Engineer: The target is a DUF4844 domain-containing protein from Pseudomonadota: MTYDPLSQVMDEPLALDAGVTEQLRVYRLAVKLANLPGTDVTEERERLVKNLDGLVGRLIEGVEENPSKRWVLAQFQPSLEAVEYEDTEAREHFGMEIELLMDILGISSSDGLLAHYLGGM

The starting antibody Fv is: VH: QVQLVQSGAEVKKPGASVKVSCKASGYGFDRLRLHWVRQAPGQGLEWMGWIIPFIGKTNYAQKVQGRVTMTADTSTSTAYMDLRSLRSDDTAVYYCARDRRSYGMTVWGQGTTVTVSS VL: DIVMTQTPLSLSVTPGQPASISCKSSQSLLHENGNTDFYWYLQKPGQPPQLLIYEVSNRASGVPDRFSGSGSGTDFTLKISRVEAEDVGIYYCMQSLNFLMTFGQGTKVEIK

Predicted starting complex, target first:
Amino acid sequence: MTYDPLSQVMDEPLALDAGVTEQLRVYRLAVKLANLPGTDVTEERERLVKNLDGLVGRLIEGVEENPSKRWVLAQFQPSLEAVEYEDTEAREHFGMEIELLMDILGISSSDGLLAHYLGGM
Amino acid sequence: QVQLVQSGAEVKKPGASVKVSCKASGYGFDRLRLHWVRQAPGQGLEWMGWIIPFIGKTNYAQKVQGRVTMTADTSTSTAYMDLRSLRSDDTAVYYCARDRRSYGMTVWGQGTTVTVSS
Amino acid sequence: DIVMTQTPLSLSVTPGQPASISCKSSQSLLHENGNTDFYWYLQKPGQPPQLLIYEVSNRASGVPDRFSGSGSGTDFTLKISRVEAEDVGIYYCMQSLNFLMTFGQGTKVEIK
């Protein structure tokens, strides 16, 4: 039986701030994963940043028309799947970026989605 | 080393505004939530709100909603808390504090005394 | 709004004796990622607050091992196995669930 962690997410409307899309654009332009451990992690960082930029692009394009927690977490899921097999430090720092995006979007809990893909961190 | 250094004491009259500053050093100011917490004389801690500096996203406690504005200048690593329409019960020490997610508010400023009286 | 209720509000302790402070939240603080958004802070006389315990039971850097935190869900406890003079101050619990932080009323610990 294949478990889909998105099935456990409560669908609830989001009370998005005016300007949430602009806040996401500001996030997208900022330096991400600056503190990724290791002094020579250029390829790893570029891969993870490309993943985050793609996620933010999907959010910018759709969140105002889809102001729901489940819709947002459904956008997170492909990006979480793509990092599932990265090492522990990479998953931890990626998770911190996702939590920052959750703060911007007003989502306080992923209903277990992050724990599923990132190891409960 | 991580530090939060706040502006000096203020004495204000009712109806005025106060703007307290909090200058950060020694960490990535832009991305970590910065909180404002106040403490009236002889009273407990009261959370006022937080800001994510590089985005400007804020969340305010209900009690001060509408009277407070939290801002940040990332070029100077300085956060500001502007409280308007001051009342005598706004007399307090105002602290800034840096949040490290699951670790909580790990670094606190020294506090800024704001006295509201005639 | 999540209300945090501390007991007792004041505690007078003979040096070297244990102390226990209780904090109860009006709703569960268990996060779905397995973490619990619950913290203890100490404010010593004339000082800003300082983090003492994070996520229920983890001591912050530099905190002596005579401090321990425990609890789950809605009921939390801070214990000091042997109170020392430097432990005097006001202890606050705090929750950080749902973006809105709330503190307990504080427990004043003093030496008798």
């Amino acid at each position: 039986m294949t478990y889909d962690p998105l099935s456990q997410v409560m669908d609830e409307p989001l009370a998005l701030d005016a300007g949430v899309t602009e806040q996401l654009r500001v996030y997208r332009l900022a330096v991400k994963l600056a503190n990724l451990p290791g002094t020579d992690v250029t390829e790893e960082r570029e891969r993870l940043v490309k993943n985050l930029d793609g996620l933010v692009g999907r959010l910018i394009e759709g969140v105002e028309e889809n102001p729901s927690k489940r819709w947002v977490l459904a956008q997170f899921q492909p990006s979480l799947e793509a990092v599932e097999y990265e090492d522990t430090e990479a998953r931890e720092h990626f998770g911190m970026e996702i939590e920052l995006l959750m703060d911007i979007l007003g989502i306080s809990s992923s209903d277990g989605l992050l724990a599923h893909y990132l190891g409960g961190m | 080393q991580v530090q939060l250094v706040q502006s000096g004491a203020e004495v204000k009259k009712p109806g005025a505004s106060v703007k307290v500053s909090c200058k950060a050093s020694g960490y990535g100011f832009d991305r970590l939530r910065l909180h404002w917490v106040r403490q009236a004389p002889g009273q407990g801690l009261e959370w006022m709100g937080w800001i994510i500096p590089f985005i400007g996203k804020t969340n305010y406690a209900q009690k001060v909603q509408g009277r407070v504005t939290m801002t940040a200048d990332t070029s100077t690593s300085t956060a500001y808390m502007d409280l308007r329409s001051l009342r005598s019960d706004d007399t307090a020490v105002y602290y800034c504090a840096r949040d490290r997610r699951s670790y909580g508010m790990t670094v606190w400023g020294q506090g800024t005394t704001v006295t509201v009286s005639s | 709004d999540i209300v945090m209720t501390q007991t007792p509000l004041s505690l007078s302790v003979t040096p070297g004796q244990p102390a226990s402070i209780s904090c109860k939240s009006s709703q569960s603080l268990l996060h779905e990622n397995g973490n619990t958004d619950f913290y203890w802070y100490l404010q010593k006389p004339g000082q800003p607050p300082q983090l003492l315990i994070y996520e229920v039971s983890n001591r912050a850097s530099g905190v002596p091992d005579r401090f321990s935190g425990s609890g789950s869900g809605t009921d939390f406890t801070l214990k000091i196995s042997r109170v020392e003079a430097e432990d005097v101050g006001i202890y606050y619990c705090m929750q950080s669930l749902n973006f809105l932080m709330t503190f307990g009323q504080g427990t004043k610990v003093e030496i008798k």

Analyst: All structures and binding effects here are computed, and none is measured.

Engineer: Numbering sequentially along each chain, what does heavy I52Y/light F99N do?

Analyst: Heavy I52 rests against target L100 and D103, and light F99 against target D103 and G106 through S108. The variant greatly underperforms the start in silico. No reliable pose emerges, but enlarging one hydrophobic side chain and making the other polar may spoil the fit.

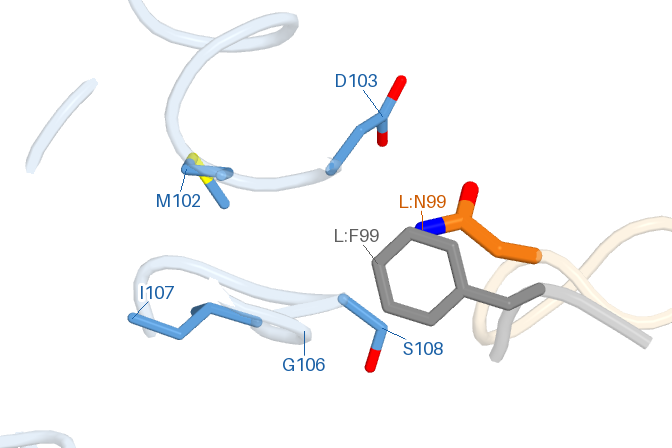
Light F99N, overlaid on the earlier pose near target D103, I107 and S108, with the old side chain gray, the new orange and target residues blue. Only one of the repeated predictions is pictured each time, with dashes for its possible hydrogen bonds; only those that persist from model to model count as bonds in the text.

Engineer: What about heavy I52Y/I55M?

Analyst: Heavy I55 touches target Q23 and I104, near heavy I52's patch. The predicted effect is strongly negative. The model cannot place this variant confidently either. Tyrosine is the shared suspect, though neither variant isolates it.

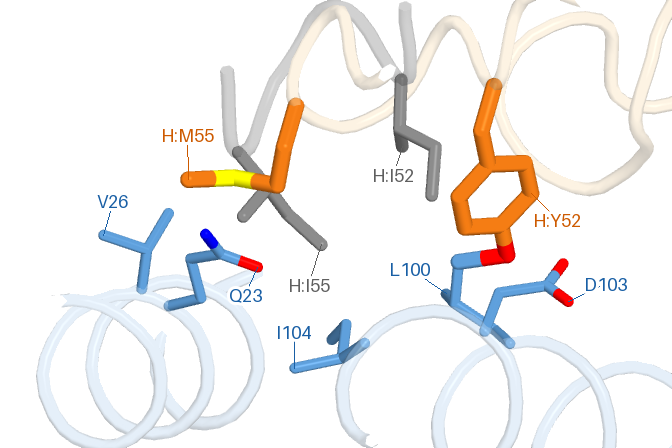
Heavy I52Y/I55M with target Q23, L100, D103 and I104.

Engineer: And heavy I55V/light N33D?

Analyst: Heavy I55 sits on target Q23 and I104, while light N33 grazes target A115 and G120. The pair is expected to help and becomes the reference. Valine keeps isoleucine's partners and adds target V26 and Y27, perhaps nestling better against the helices. Aspartate only brushes target S109 and G112, but its contribution cannot be separated.

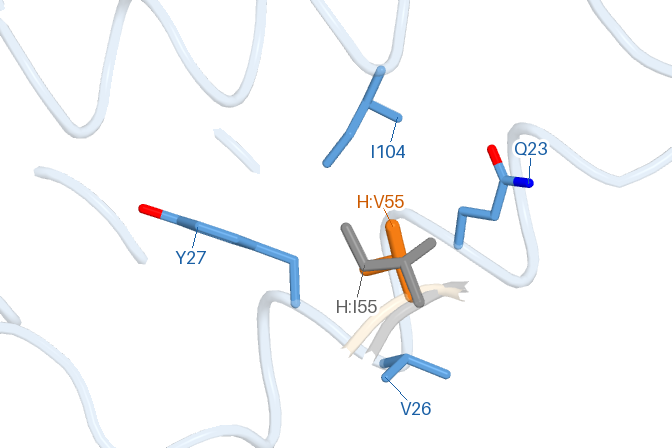
Heavy I55V with target Q23, V26, Y27 and I104.

Engineer: How does heavy Y27R/V55N compare?

Analyst: Heavy Y27 has no consistent partner, and heavy V55 occupies that helical patch. The modelled interaction gets weaker. Asparagine hydrogen-bonds to target Q23, and arginine skims target A34 and N35. The pose shifts, pairing heavy R100 with target E92 but separating heavy I52 from target L100. Lost packing probably outweighs the polar gains.

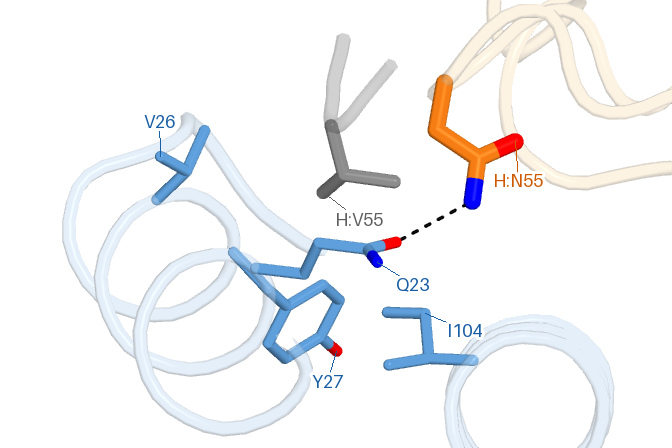
Heavy V55N with target Q23, V26, Y27 and I104.

Engineer: What happens with heavy V55I/light E32S?

Analyst: The valine contacts target Q23, V26, Y27 and I104, and light E32 lies near the similarly negative target D111. Predicted binding is essentially unchanged, so the reference stays. Isoleucine keeps the same partners and serine hydrogen-bonds to target D111. Light H31 loses its bond to the target S108 backbone, possibly offsetting that gain.

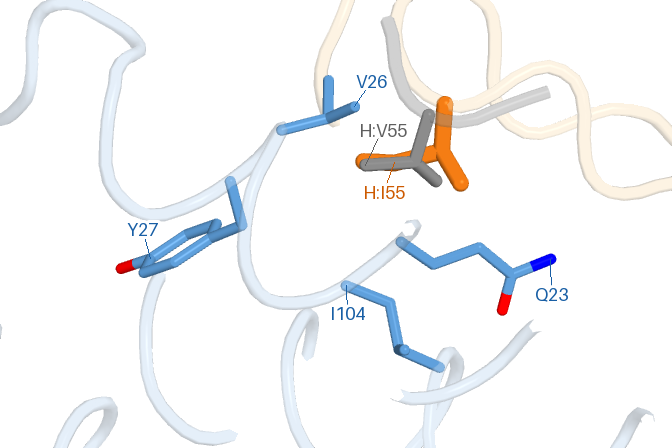
Heavy V55I with target Q23, V26, Y27 and I104.

Engineer: And heavy F54Q/K57D, in CDR-H2?

Analyst: Heavy F54 lies against target Y27, A30 and L100. Heavy K57 forms a salt bridge with target D17, touches target Q23 and bonds to the target I104 backbone. The variant is far less likely to bind, by the model, and its placement is uncertain. Losing hydrophobic surface and putting an acid near target D17 could both contribute.

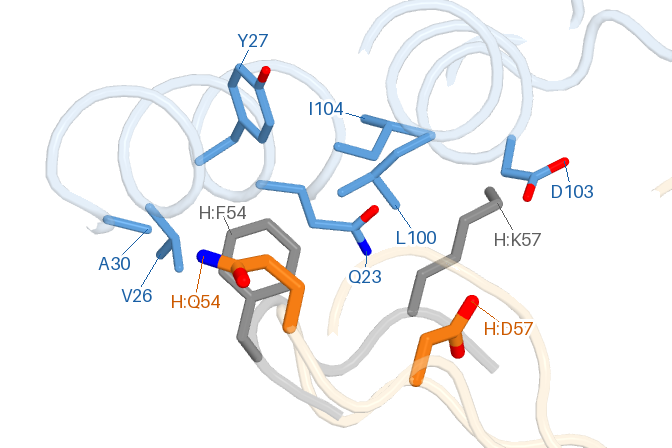
Heavy F54Q/K57D with target Y27, A30, L100 and I104.

Engineer: What does heavy L32Y/F54W do?

Analyst: Heavy L32 makes no lasting contact, while heavy F54 covers target Y27, A30 and L100. This variant outperforms the reference in silico and replaces it. Tryptophan additionally reaches target K32, tyrosine grazes target M96, and heavy I52 picks up target I104. Broader packing may explain the gain, which belongs to the pair.

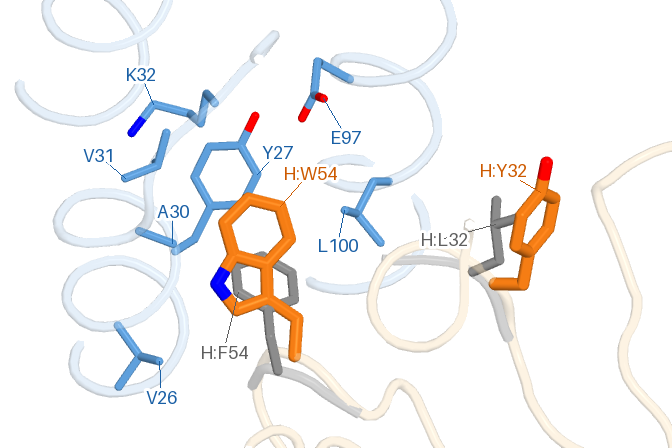
Heavy L32Y/F54W with target Y27, A30, K32 and L100.

Engineer: How about heavy R31H/R33G, in CDR-H1?

Analyst: These arginines form salt bridges with target E97 and D103, respectively. The mutations are expected to hurt badly. There is no dependable pose, but glycine and a mostly neutral histidine probably leave those acids without the charge pairing they had.

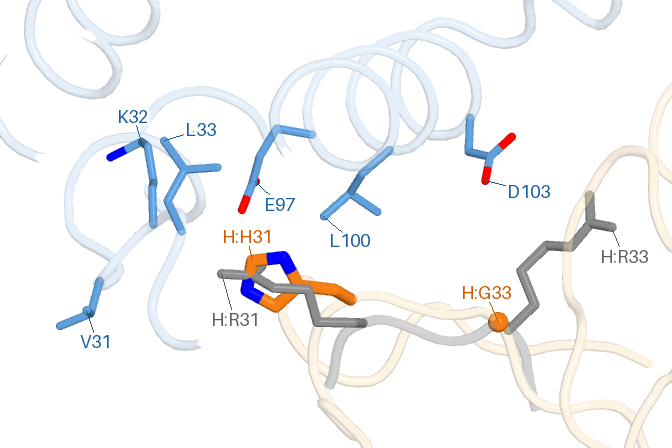
Heavy R31H/R33G with target V31, E97 and D103.

Engineer: And heavy V55I/K57L?

Analyst: Heavy V55 now touches target Q23, Y27 and I104. Heavy K57 pairs with target D17 and bonds to the target I104 backbone. The modelled interaction gets much weaker. Isoleucine meets target V26 and I104, and leucine only target D103. Leucine cannot make lysine's polar contacts, which seems the likelier cause, since the starting design accommodates isoleucine at heavy 55.

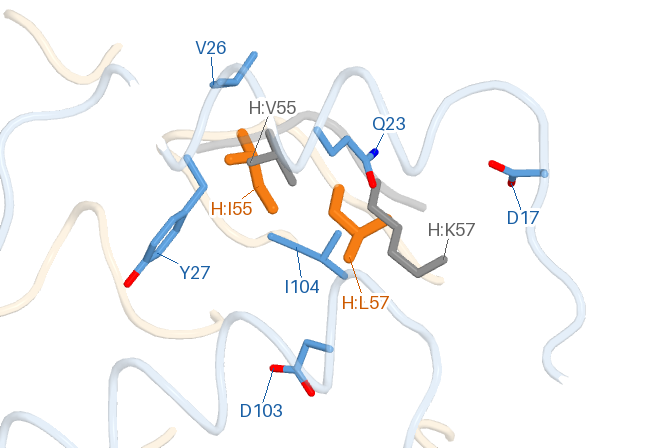
Heavy V55I/K57L with target D17, Q23, D103 and I104.

Engineer: What about heavy R101K/light D33S?

Analyst: Heavy R101, in CDR-H3, forms a salt bridge with target D103, lies along target E99 and M102, and bonds to the backbone of target I107 and S108. Light D33 hydrogen-bonds to target S109 and touches target D111. The predicted effect is large and negative. Lysine keeps the salt bridge without the backbone bonds, and serine loses the bond to target S109. Charge alone may be insufficient, as arginine's branched end can donate hydrogen bonds in several directions.

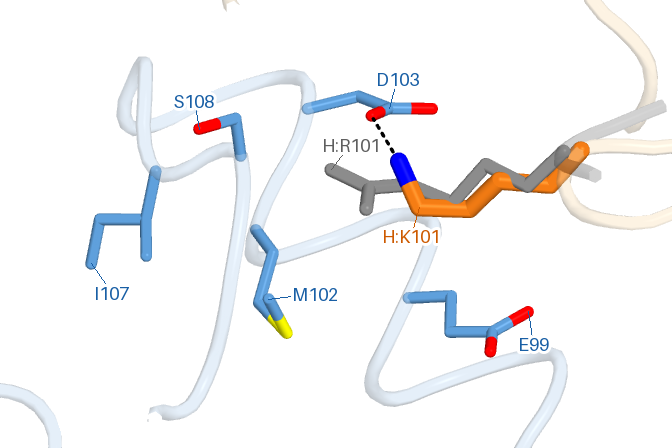
Heavy R101K with target E99, D103, I107 and S108.

Engineer: How does heavy R33K/K57Y fare?

Analyst: Heavy R33 pairs with target D103, and heavy K57 with target D17 and the I104 backbone. In silico, the variant underperforms by a wide margin. With no trustworthy pose, I can only infer that lysine is too short or that uncharged tyrosine suits target D17 poorly.

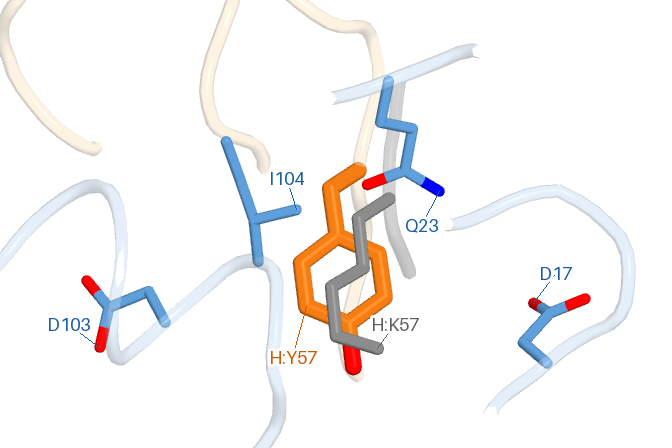
Heavy K57Y with target D17, Q23, D103 and I104.

Engineer: And heavy R31Y/V55H?

Analyst: Heavy R31 has its salt bridge to target E97, and heavy V55 sits against target Q23, Y27 and I104. By the model, binding is much less likely. The pose is unresolved, though the lost charge and a larger, polar ring in valine's place are both plausible causes.

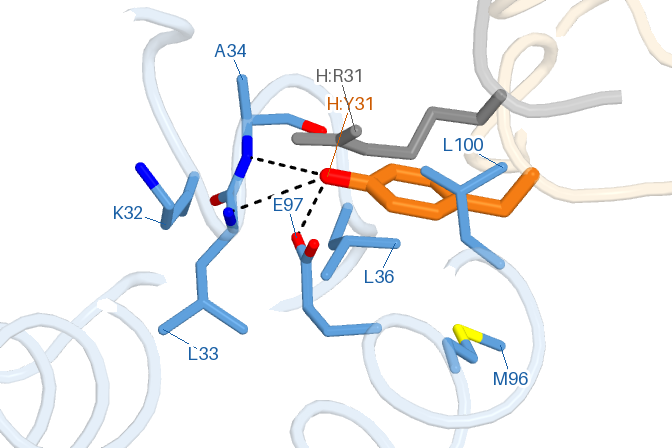
Heavy R31Y with target M96, E97 and L100.

Engineer: What does heavy W54L/light E32S do?

Analyst: Heavy W54 contacts target Y27, A30, K32 and L100, and light E32 touches target M10 and D111. The modelled interaction gets much stronger, making this the reference. Leucine keeps only target Y27 and A30, serine hydrogen-bonds to target D111, and heavy R31 gains a bond to the target V31 backbone. Less bulk and less charge repulsion may improve the fit despite reduced packing. Light E32S brings no net gain in its earlier pairing, so leucine or the changed background may matter.

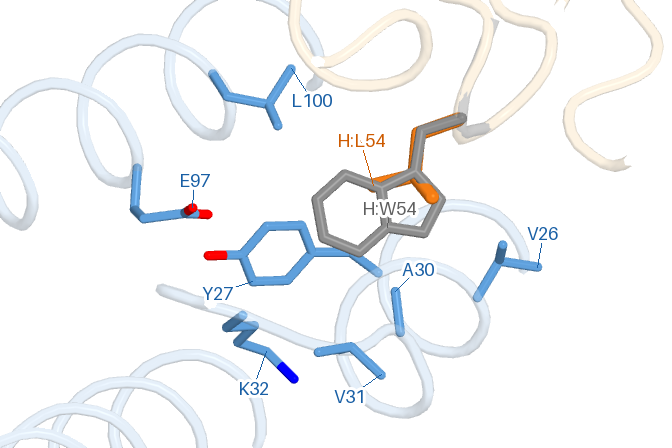
Heavy W54L with target Y27, A30, V31, K32 and L100.

Engineer: How about heavy V55I/light F99T?

Analyst: Heavy V55 meets target Q23, V26 and I104, and light F99 covers target D103 and G106 through S108. The pair is expected to hurt severely. Isoleucine retains valine's partners, but threonine makes no stable contact, and light N98 loses its hydrogen bond to target S108. That points toward the missing aromatic ring.

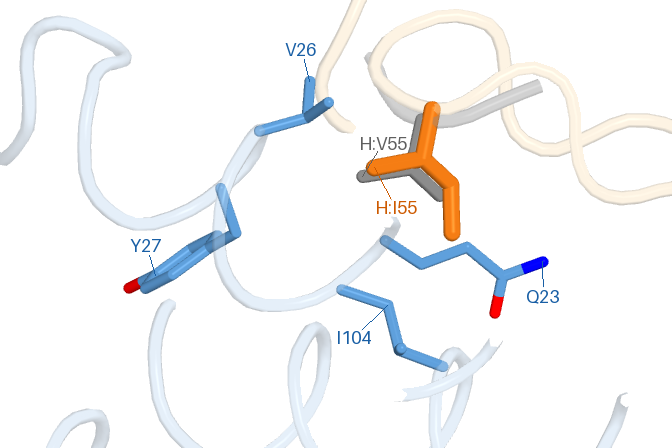
Heavy V55I with target Q23, V26, Y27 and I104.

Engineer: And heavy I52Y/R101H?

Analyst: Heavy I52 touches target D103 and I104, while heavy R101 engages target E99, D103 and the backbone of I107 and S108. The predicted effect is negative. Tyrosine lies against target L100 and I104, so it can be accommodated here. Histidine hydrogen-bonds to target D103 but lacks the salt bridge and backbone bonds, a plausible source of the loss.

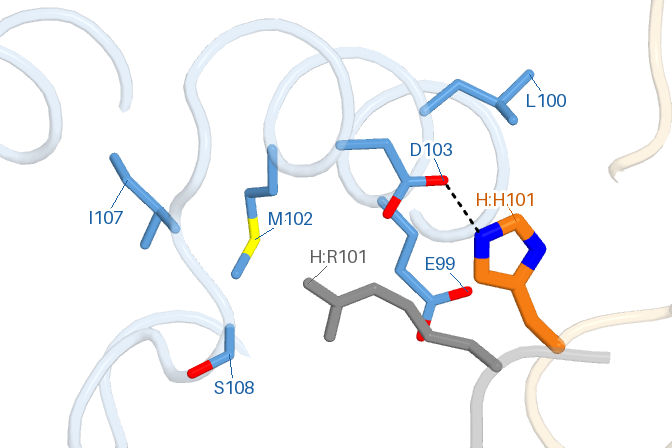
Heavy R101H with target E99, L100, D103, I107 and S108.

Engineer: Which design is best overall?

Analyst: The one carrying heavy L32Y/F54L/I55V and light E32S/N33D, which far outperforms the start in silico and has a confidently predicted interface: VH: QVQLVQSGAEVKKPGASVKVSCKASGYGFDRYRLHWVRQAPGQGLEWMGWIIPLVGKTNYAQKVQGRVTMTADTSTSTAYMDLRSLRSDDTAVYYCARDRRSYGMTVWGQGTTVTVSS VL: DIVMTQTPLSLSVTPGQPASISCKSSQSLLHSDGNTDFYWYLQKPGQPPQLLIYEVSNRASGVPDRFSGSGSGTDFTLKISRVEAEDVGIYYCMQSLNFLMTFGQGTKVEIK

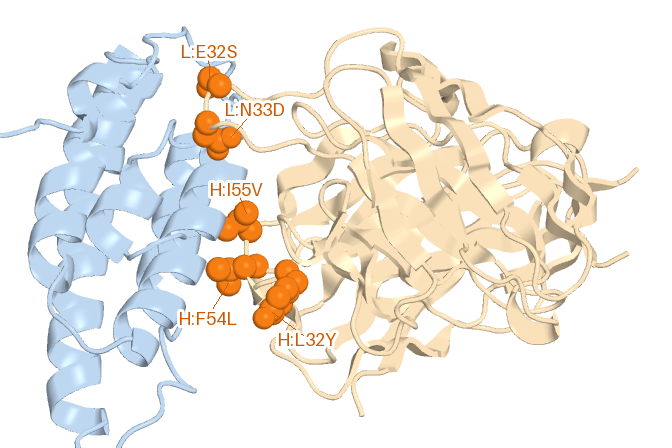
The final complex, with the target pale blue, the binder pale orange and side chains that differ from the start as orange spheres.

Engineer: What does this target want from a binder?

Analyst: The predictions favor positive charges facing its acids: arginine at heavy 31 for target E97, arginines at heavy 33 and 101 for target D103, and lysine at heavy 57 for target D17. Heavy 31, 57 and 101 also bond to the target backbone, so geometry probably matters alongside charge.

Against the helices, they favor compact hydrophobic residues: heavy I52, L54 and V55, with heavy Y32 touching target M96. Along the target loop from G106 to D111, they favor aromatic light F99, packing from light H31, and hydrogen bonds from light S32, D33 and N98.

They argue against replacing those basic residues, even with lysine for arginine, and against polar residues at heavy 54 or 55, tyrosine at heavy 52, or small polar residues at light 99. Because the mutations come in pairs, each single-position preference remains an inference.